Minibinder design against a Planomonospora J domain-containing protein

The target was a J domain-containing protein from Planomonospora, and its sequence may cover only one domain.

Target sequence: MYFSKATLTRCGRPRCGAAIRWTITEAGKKQAVDAEPITNNHPHASKATRAVHCDVHGHLRSRTITTARPLVAGEARMMAHAITCTGTRTTPPPRRPAPARPRTPSPYDVLGIPRSANPTEIRRAYRRLARELHPDLNPDPGAAEKFKAVTRAYATLTGGR

Starting minibinder, 63 residues: SPFFNYIRYLAAENEDESDASEYRRLSRLLRYLERRRAASEGSPEAEEIDRAYRFVRFMVSIV

Computed backbone of the complex, before any changes:
Amino acid sequence: MYFSKATLTRCGRPRCGAAIRWTITEAGKKQAVDAEPITNNHPHASKATRAVHCDVHGHLRSRTITTARPLVAGEARMMAHAITCTGTRTTPPPRRPAPARPRTPSPYDVLGIPRSANPTEIRRAYRRLARELHPDLNPDPGAAEKFKAVTRAYATLTGGR
Amino acid sequence: SPFFNYIRYLAAENEDESDASEYRRLSRLLRYLERRRAASEGSPEAEEIDRAYRFVRFMVSIV
């Protein structure tokens, strides 16, 4: 499940600034979660105990995932930001602004492969994504846009071939 | 569509398959779809078969 950009914000703590979303718990309390849901296969999924859904008014609601109340359809597993927040740690800021990183992900990030990937791995990653995203098989407009991005990334890594 | 699902299944990535084996498998599927496309001209299925043909042709081209 994906959430609207309207619920996206930043942690206000110095030295954190992480992308977060505010939720309302069943007790009516505000609780921040990290911006992106976590899959059950994530190595630290056991620490991601929040089930989050968007109500009919556009507010994010959260509850605890338990054995008696497992994650259900329409809910996303998310990490409570308190677990990941770095705002209480002394992490030195960069001495200068970080080198200009384009907000666009690198071609390797778009294909979901490491920068050390060889040409065979790059081609296989592209084929895997193309099977899922090709417009003749996937009518979702979001898939078509992602397919274009994936194809551009592949062209960049292979010299336009 | 059951036809699309069948073609997607036949075109799926197989565990431990070499690139050469995948190329041969997809090429056989493409030749099958060429025959189906020719035989389906004017039928209700023609558009669906043509989309599957274009998809498999594309996949062969990037192996």

Every structure and binding outcome here came from computed predictions, and none was measured.

Step 1. With Glu17Gln in place, predicted binding was about the same as for the starting design. Glu17, in the loop between the binder's first two helices, had made a hydrogen bond involving backbone with target Arg124, whereas the glutamine only grazed that residue. Neither this bond nor the negative charge seemed essential. The starting sequence remained the working design.

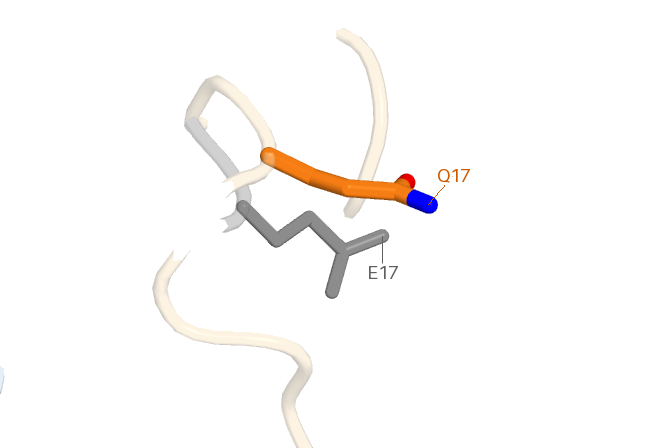
Close-up of Glu17Gln, with the old side chain gray and the new one orange; target residues, blue in these close-ups, are too distant to be drawn here. These views use one predicted model apiece and draw its polar contacts as dashes; some don't hold up in repeat predictions, and the text doesn't count them.

Step 2. In the modelled complex, the Phe58Leu variant bound less favorably than the working design. Phe58, on the binder's third helix, had packed against target Tyr126, His134 and Phe147. The variant could not be placed reliably, so its contacts were unknown. Leucine is hydrophobic too, but smaller and without a flat ring, and it probably fitted this aromatic cluster less well. Phe58 stayed.

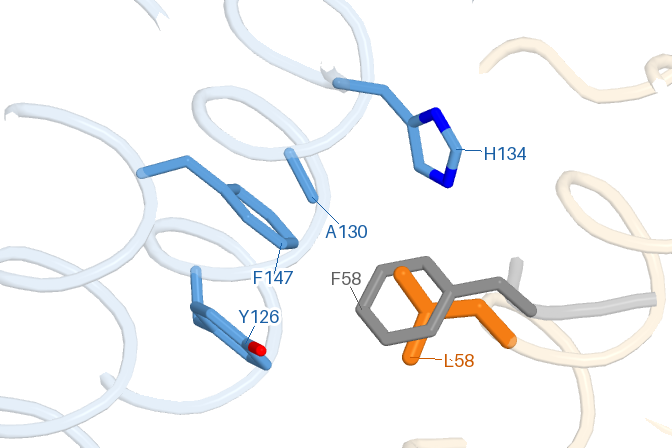
Phe58Leu, shown with target Tyr126, Ala130, His134 and Phe147.

Step 3. The predicted effect of Met59Glu on binding was strongly detrimental. Met59, also on the third helix, had lain against target Arg127 and Arg131, and the variant had no dependable pose. An acid might seem a natural partner for arginines, but their side chains also offer long aliphatic stems to pack against. Methionine may have used that surface, where a carboxylate would be costly to strip of water. The swap was discarded.

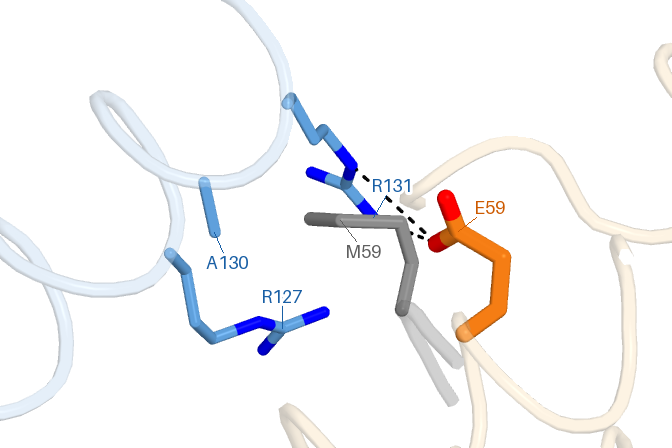
Met59Glu beside target Arg127, Ala130 and Arg131.

Step 4. With Ala12Trp+Ile62Glu in place, predicted binding was weaker than for the working design. The binder's loop residue Ala12 had only brushed target Arg131, while Ile62, near the end of the third helix, had packed on target Tyr126 and Arg127. The variant's placement was uncertain. Charging a hydrophobic contact could have hurt, as could crowding the loop with tryptophan, and the two effects could not be separated. Neither swap was kept.

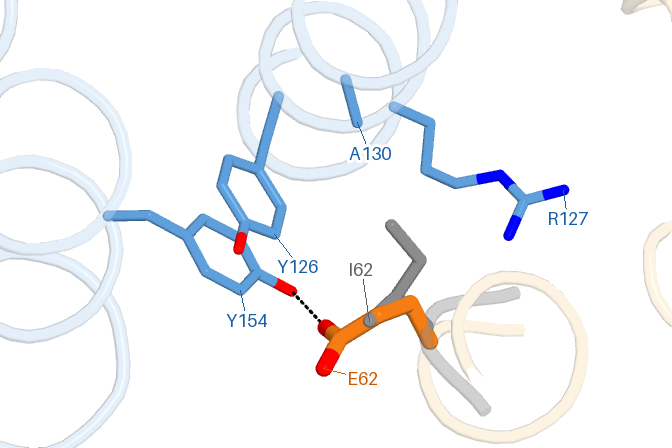
Ile62Glu with target Tyr126, Arg127, Ala130 and Tyr154.

Step 5. The Arg8Tyr+Met59Lys variant was modelled as binding far less favorably than the working design. Arg8, on the binder's first helix, had made only glancing contact with target Leu137. No trustworthy pose emerged, but lysine at 59 would have put a positive charge where methionine had met target Arg127 and Arg131. Together with step 3, this suggested that the position suited neither charge, although the tyrosine could also have contributed. Both swaps were dropped.

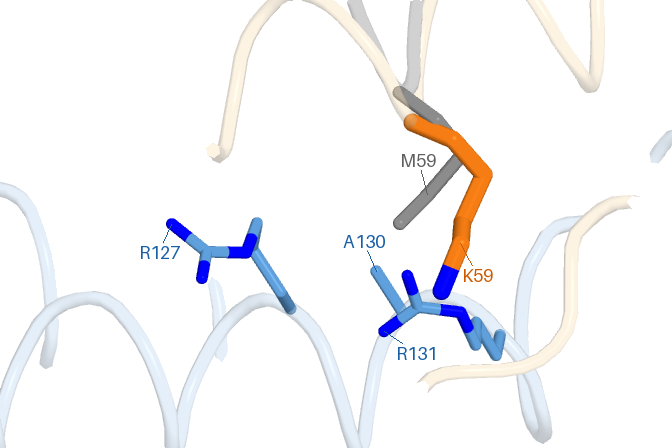
Met59Lys near target Arg127, Ala130 and Arg131, with the variant laid onto the earlier design's pose.

Step 6. The computed effect of Asp19Ser+Phe55Ala on binding was neutral. On the binder's second helix, Asp19 had formed salt bridges with target Arg124 and Arg127, whereas serine made no lasting contact. On the third helix, Phe55 had packed on target Arg131, His134 and Leu137, and alanine reached only Leu137. Binder Met59 and Ile62 also lost some packing. New contacts may have compensated: binder Glu13 paired with target Arg127, Arg51 hydrogen-bonded to the backbone of target Asp136, and Phe58 met target Ala130. The working design was unchanged.

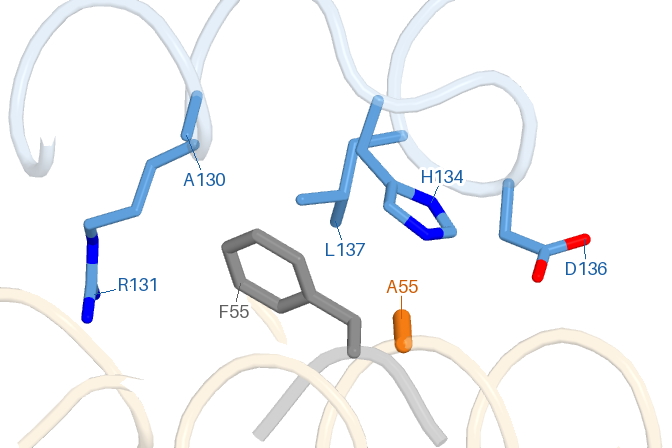
Phe55Ala among target Ala130, Arg131, His134, Asp136 and Leu137.

Step 7. With Glu13Ala+Arg54Leu in place, binding was predicted to be weaker than for the working design. The binder's loop residue Glu13 had sat at the fringe of target Arg124, Arg128 and Arg131. Arg54, on the third helix, had packed on target Asp136 and formed a salt bridge with it. Leucine cannot supply that charge pairing, which was a plausible cause, but the pose was unreliable and neither swap was isolated. The pair was set aside.

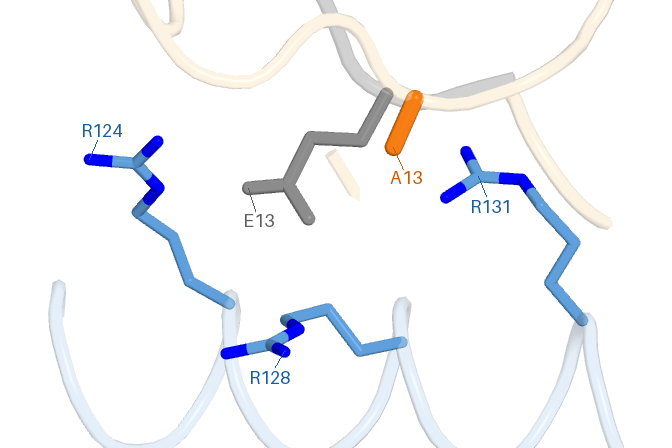
Glu13Ala with target Arg124, Arg128 and Arg131.

Step 8. In the modelled complex, the Ala11Leu variant bound more favorably than the working design. Position 11, at the end of the binder's first helix, kept its backbone hydrogen bond to target Arg131, and the gains appeared elsewhere. Binder Arg8 hydrogen-bonded to the backbone of target Leu137, Phe55 packed on target Ala130, and Ile62 gained a backbone hydrogen bond with target Arg127, although Arg54 stopped packing on target Asp136. The larger side chain may have helped indirectly, by adjusting how the helices sat. This variant became the working design.

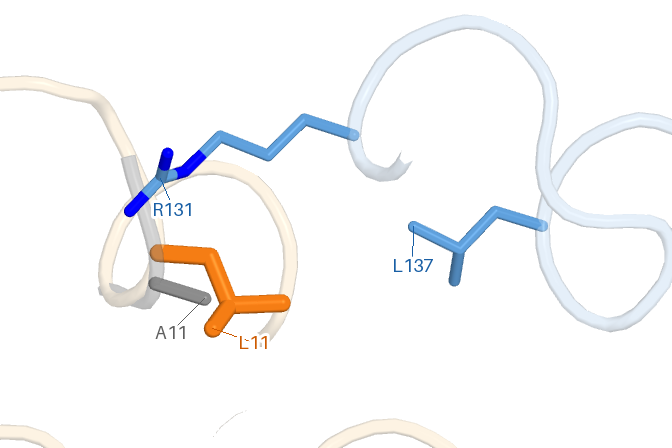
Ala11Leu near target Arg131 and Leu137.

Step 9. The predicted effect of Arg8Phe on binding was detrimental. Phenylalanine packed on target Leu137 but could not reproduce the arginine's hydrogen bond to that residue's backbone. Binder Glu17 picked up a backbone hydrogen bond with target Arg124, apparently without making up the difference. This target loop seemed to suit a long hydrogen-bond donor better than a hydrophobic ring, and Arg8 was retained.

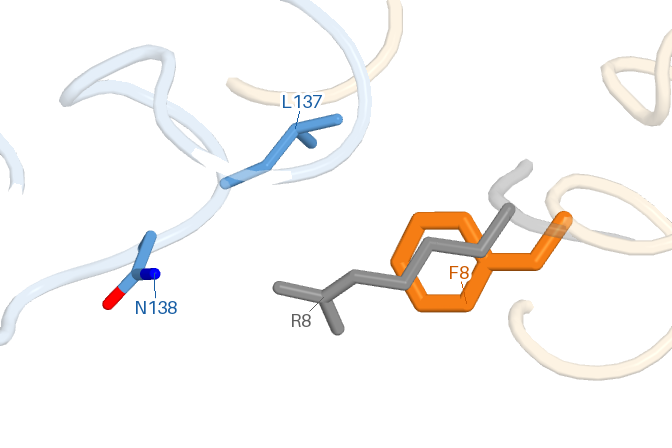
Arg8Phe beside target Leu137 and Asn138.

Step 10. With Glu13Ala+Val63Pro in place, predicted binding was about the same as for the working design. Binder Glu13 had by now formed a salt bridge with target Arg128, which alanine gave up. At the binder's C-terminus, valine had packed on target Arg127, whereas proline made backbone hydrogen bonds with target Arg123 and Tyr154 and packed on the tyrosine. Binder Ile62 likewise moved from Arg127 to Tyr154, and Asp19 traded Arg127 for Arg123. The gains and losses appeared to cancel, and neither swap was carried forward.

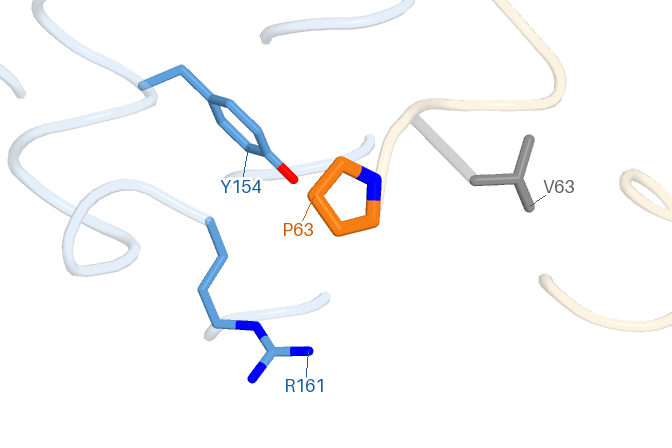
Val63Pro with target Tyr154 and Arg161, the old binder laid onto the new pose.

Step 11. The Phe55Tyr variant was modelled as binding less favorably than the working design. Phenylalanine had packed on target Ala130, His134 and Leu137. Tyrosine kept the last two, exchanged Ala130 for Arg131 and hydrogen-bonded to the Arg131 backbone. Binder Glu13 also gained a salt bridge with Arg131, but Arg8 lost its bond to the target Leu137 backbone. Since alanine had been tolerated in step 6, alongside another swap, the trouble may have lain in accommodating the extra hydroxyl. Phe55 stayed.

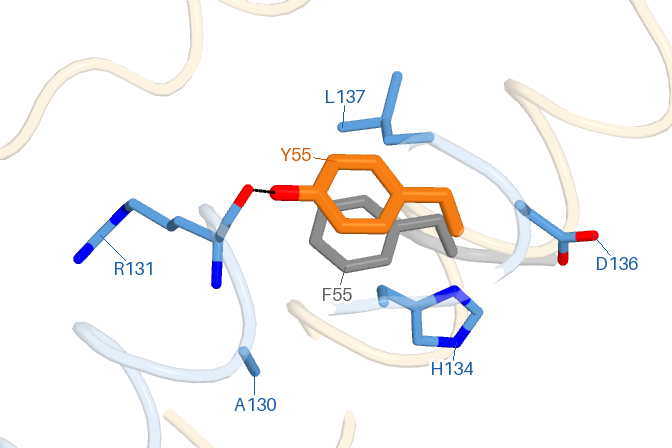
Phe55Tyr among target Ala130, Arg131, His134, Asp136 and Leu137.

Step 12. The computed effect of Glu13Trp on binding was favorable. In place of the salt bridge with target Arg128, tryptophan packed against Arg124, Arg127, Arg128 and Arg131 along the target helix. A broad indole ring can lie against arginine stems and stack with their guanidinium groups, which probably outweighed the lost charge pair. Binder Glu15 gained a backbone hydrogen bond with target Arg124. At target Asp136, binder Phe4 added packing and Arg51 took over the salt bridge from Arg54. Binder Phe58 lost contact with target His134 and Phe147. The swap joined Leu11 in the working design.

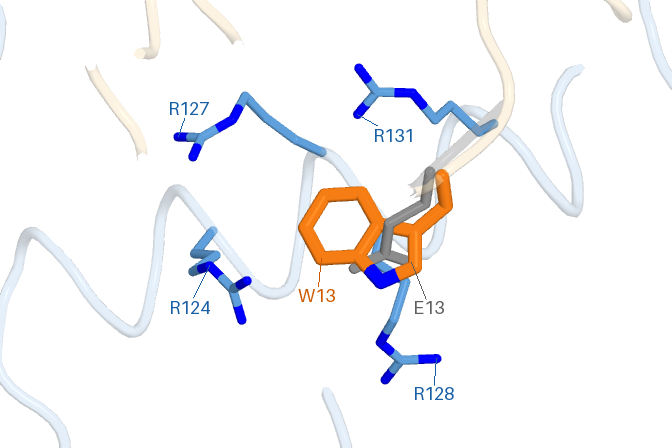
Glu13Trp with target Arg124, Arg127, Arg128 and Arg131, the old binder laid onto the new pose.

Step 13. With Ala12Leu+Phe55Tyr in place, predicted binding was far weaker than for the working design. Leu12 made no stable contact with the target, and Tyr55 packed on target His134 and Leu137 but not Ala130. The binder shifted, losing the backbone hydrogen bonds from its Leu11 to target Arg131 and from its Glu15 to target Arg124. Binder Phe58 and Arg54 recovered their earlier contacts, seemingly to little avail. Tyrosine alone had been unfavorable in step 11, but the leucine's share here was unknown. Both swaps were discarded.

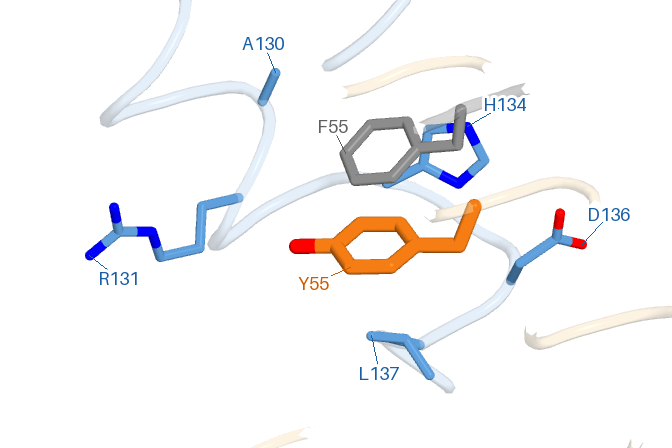
Phe55Tyr, shown with target Ala130, Arg131, His134, Asp136 and Leu137.

Step 14. In the modelled complex, the Phe4Leu+Asp50Ser variant bound more favorably than the working design. Phe4, on the binder's first helix, had packed on target Asp136 and Leu137, while leucine only skimmed Leu137. Position 50, on the third helix, made no persistent target contact as either residue. Binder Arg54 regained its salt bridge with Asp136, Arg51 switched to a hydrogen bond with the Asp136 backbone, and Phe55 added packing on target Arg131. Less bulk at 4 or the loss of an acid beside those binder arginines may have allowed this, but neither swap could be credited alone. Both entered the working design.

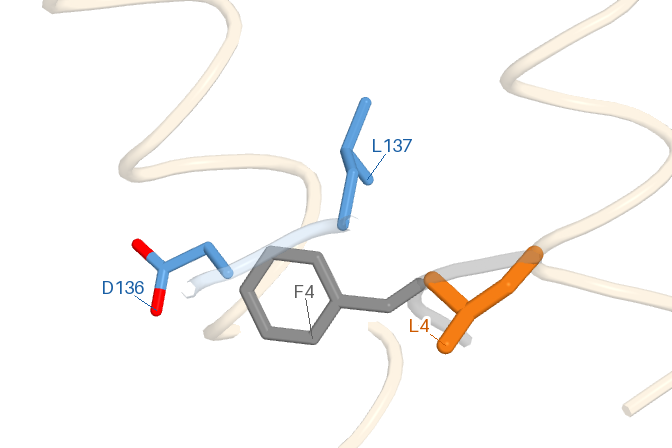
Phe4Leu beside target Asp136 and Leu137.

Step 15. The predicted effect of Arg8Phe on binding, in this newer background, was strongly detrimental. Arginine had both packed on target Leu137 and hydrogen-bonded to its backbone, and phenylalanine kept only the packing. Binder Trp13 also lost target Arg131, and Arg51 lost its bond to the target Asp136 backbone, although Asp19 gained a salt bridge with target Arg123. The spread of the losses suggested that Arg8 helped hold neighboring contacts in place. The swap was not kept.

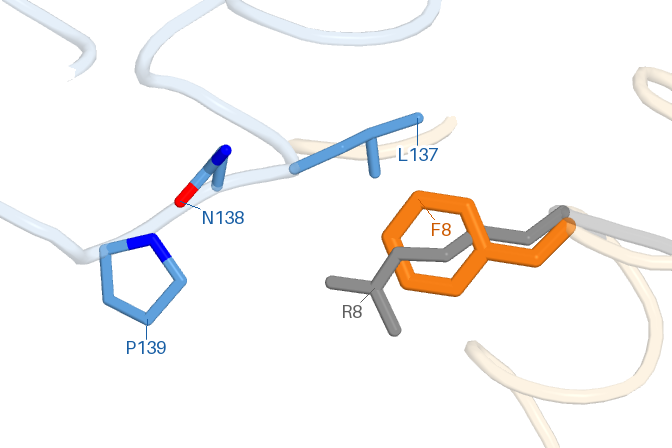
Arg8Phe with target Leu137, Asn138 and Pro139.

Step 16. With Arg8Asn in place, predicted binding was much weaker than for the working design. Asparagine still packed on target Leu137, but its hydrogen bonds went to target Arg131 instead of the Leu137 backbone. Binder Leu11 lost its own bond to Arg131, and Trp13 came away from target Arg128 and Arg131. New contacts from binder Leu4 and Asp19 did not appear to offset this. Polarity alone was seemingly insufficient, and arginine's reach or charge probably mattered. Arg8 stayed.

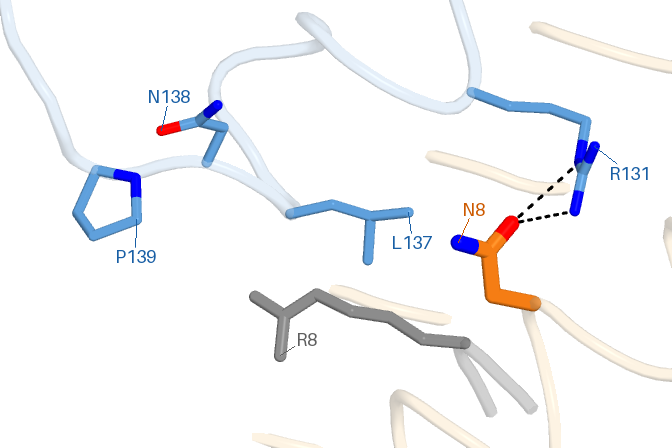
Arg8Asn near target Arg131, Leu137, Asn138 and Pro139.

Step 17. The Arg8Phe+Trp13Glu variant was modelled as binding far less favorably than the working design. Position 8 again lost its hydrogen bond to the target Leu137 backbone. Glu13 restored the salt bridge with target Arg128 in place of tryptophan's packing on Arg124, Arg128 and Arg131. Hydrogen bonds from binder Glu15, Arg51 and Ile62 also disappeared. The result agreed with steps 12 and 15, though Arg8Phe alone had been very damaging, so the added cost of removing tryptophan was unclear. Neither swap was adopted.

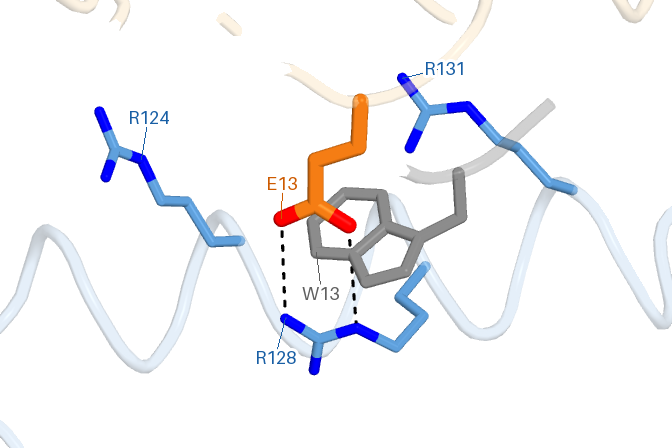
Trp13Glu with target Arg124, Arg128 and Arg131.

Step 18. The computed effect of Asp19Glu on binding was strongly detrimental. Aspartate had bridged target Arg124 and Arg127, whereas the longer glutamate paired with Arg123. Binder Ile62 lost its backbone hydrogen bond with target Arg127, while Arg54 gained packing on target Asp136. The extra length may have drawn the charge to a less suitable partner. However, the variant with serine here had been neutral in step 6, so the lost bridges did not fully explain the drop. Asp19 was retained.

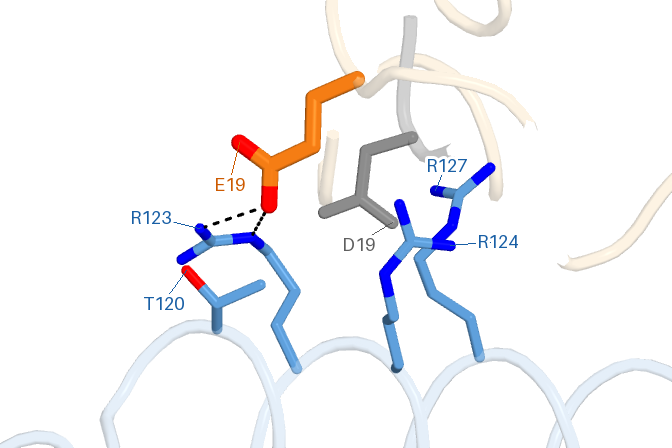
Asp19Glu among target Thr120, Arg123, Arg124 and Arg127.

The best design overall was the one from step 14, carrying Phe4Leu+Ala11Leu+Glu13Trp+Asp50Ser. It was predicted to bind far better than the starting design, and its interface was modelled with confidence.

Final sequence: SPFLNYIRYLLAWNEDESDASEYRRLSRLLRYLERRRAASEGSPEAEEISRAYRFVRFMVSIV

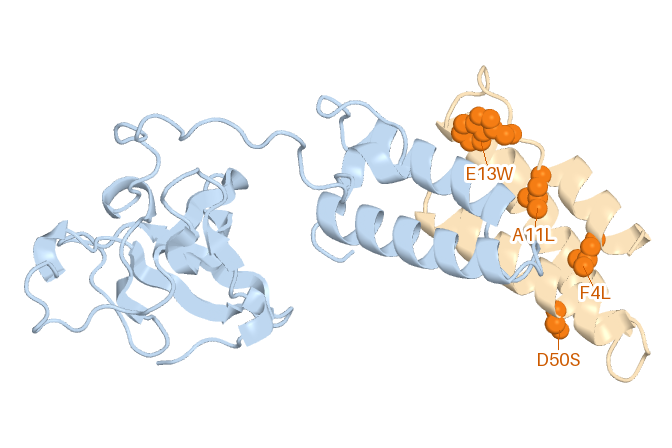
The whole final complex, with the target pale blue, the binder pale orange and the side chains that differ from the start as orange spheres.

Along the target's arginine-rich helix, the predictions favored broad, uncharged packing with acids alongside. Binder Trp13 covered target Arg124, Arg128 and Arg131, Met59 lay on Arg127 and Arg131, and Ile62 met Tyr126 and Arg127. The short acid Asp19 paired with target Arg124 and Arg127, and Glu22, never varied, with Arg127 and Arg131. Leucine was preferred to alanine at binder position 11, and phenylalanine to leucine at 58, facing target Tyr126, His134 and Phe147.

At the target's Asp136 and Leu137 loop, the predictions favored long, basic hydrogen-bond donors: binder Arg8 to the Leu137 backbone, with Arg51 and Arg54 at Asp136 and Phe55 packing nearby. Leu4 and Ser50 helped as a pair. The predictions disfavored phenylalanine or asparagine at binder position 8, glutamate at 19 or 59, and tyrosine at 55. Larger residues at 12, leucine at 54, lysine at 59 and glutamate at 62 were also suspect, though each was seen only alongside another swap.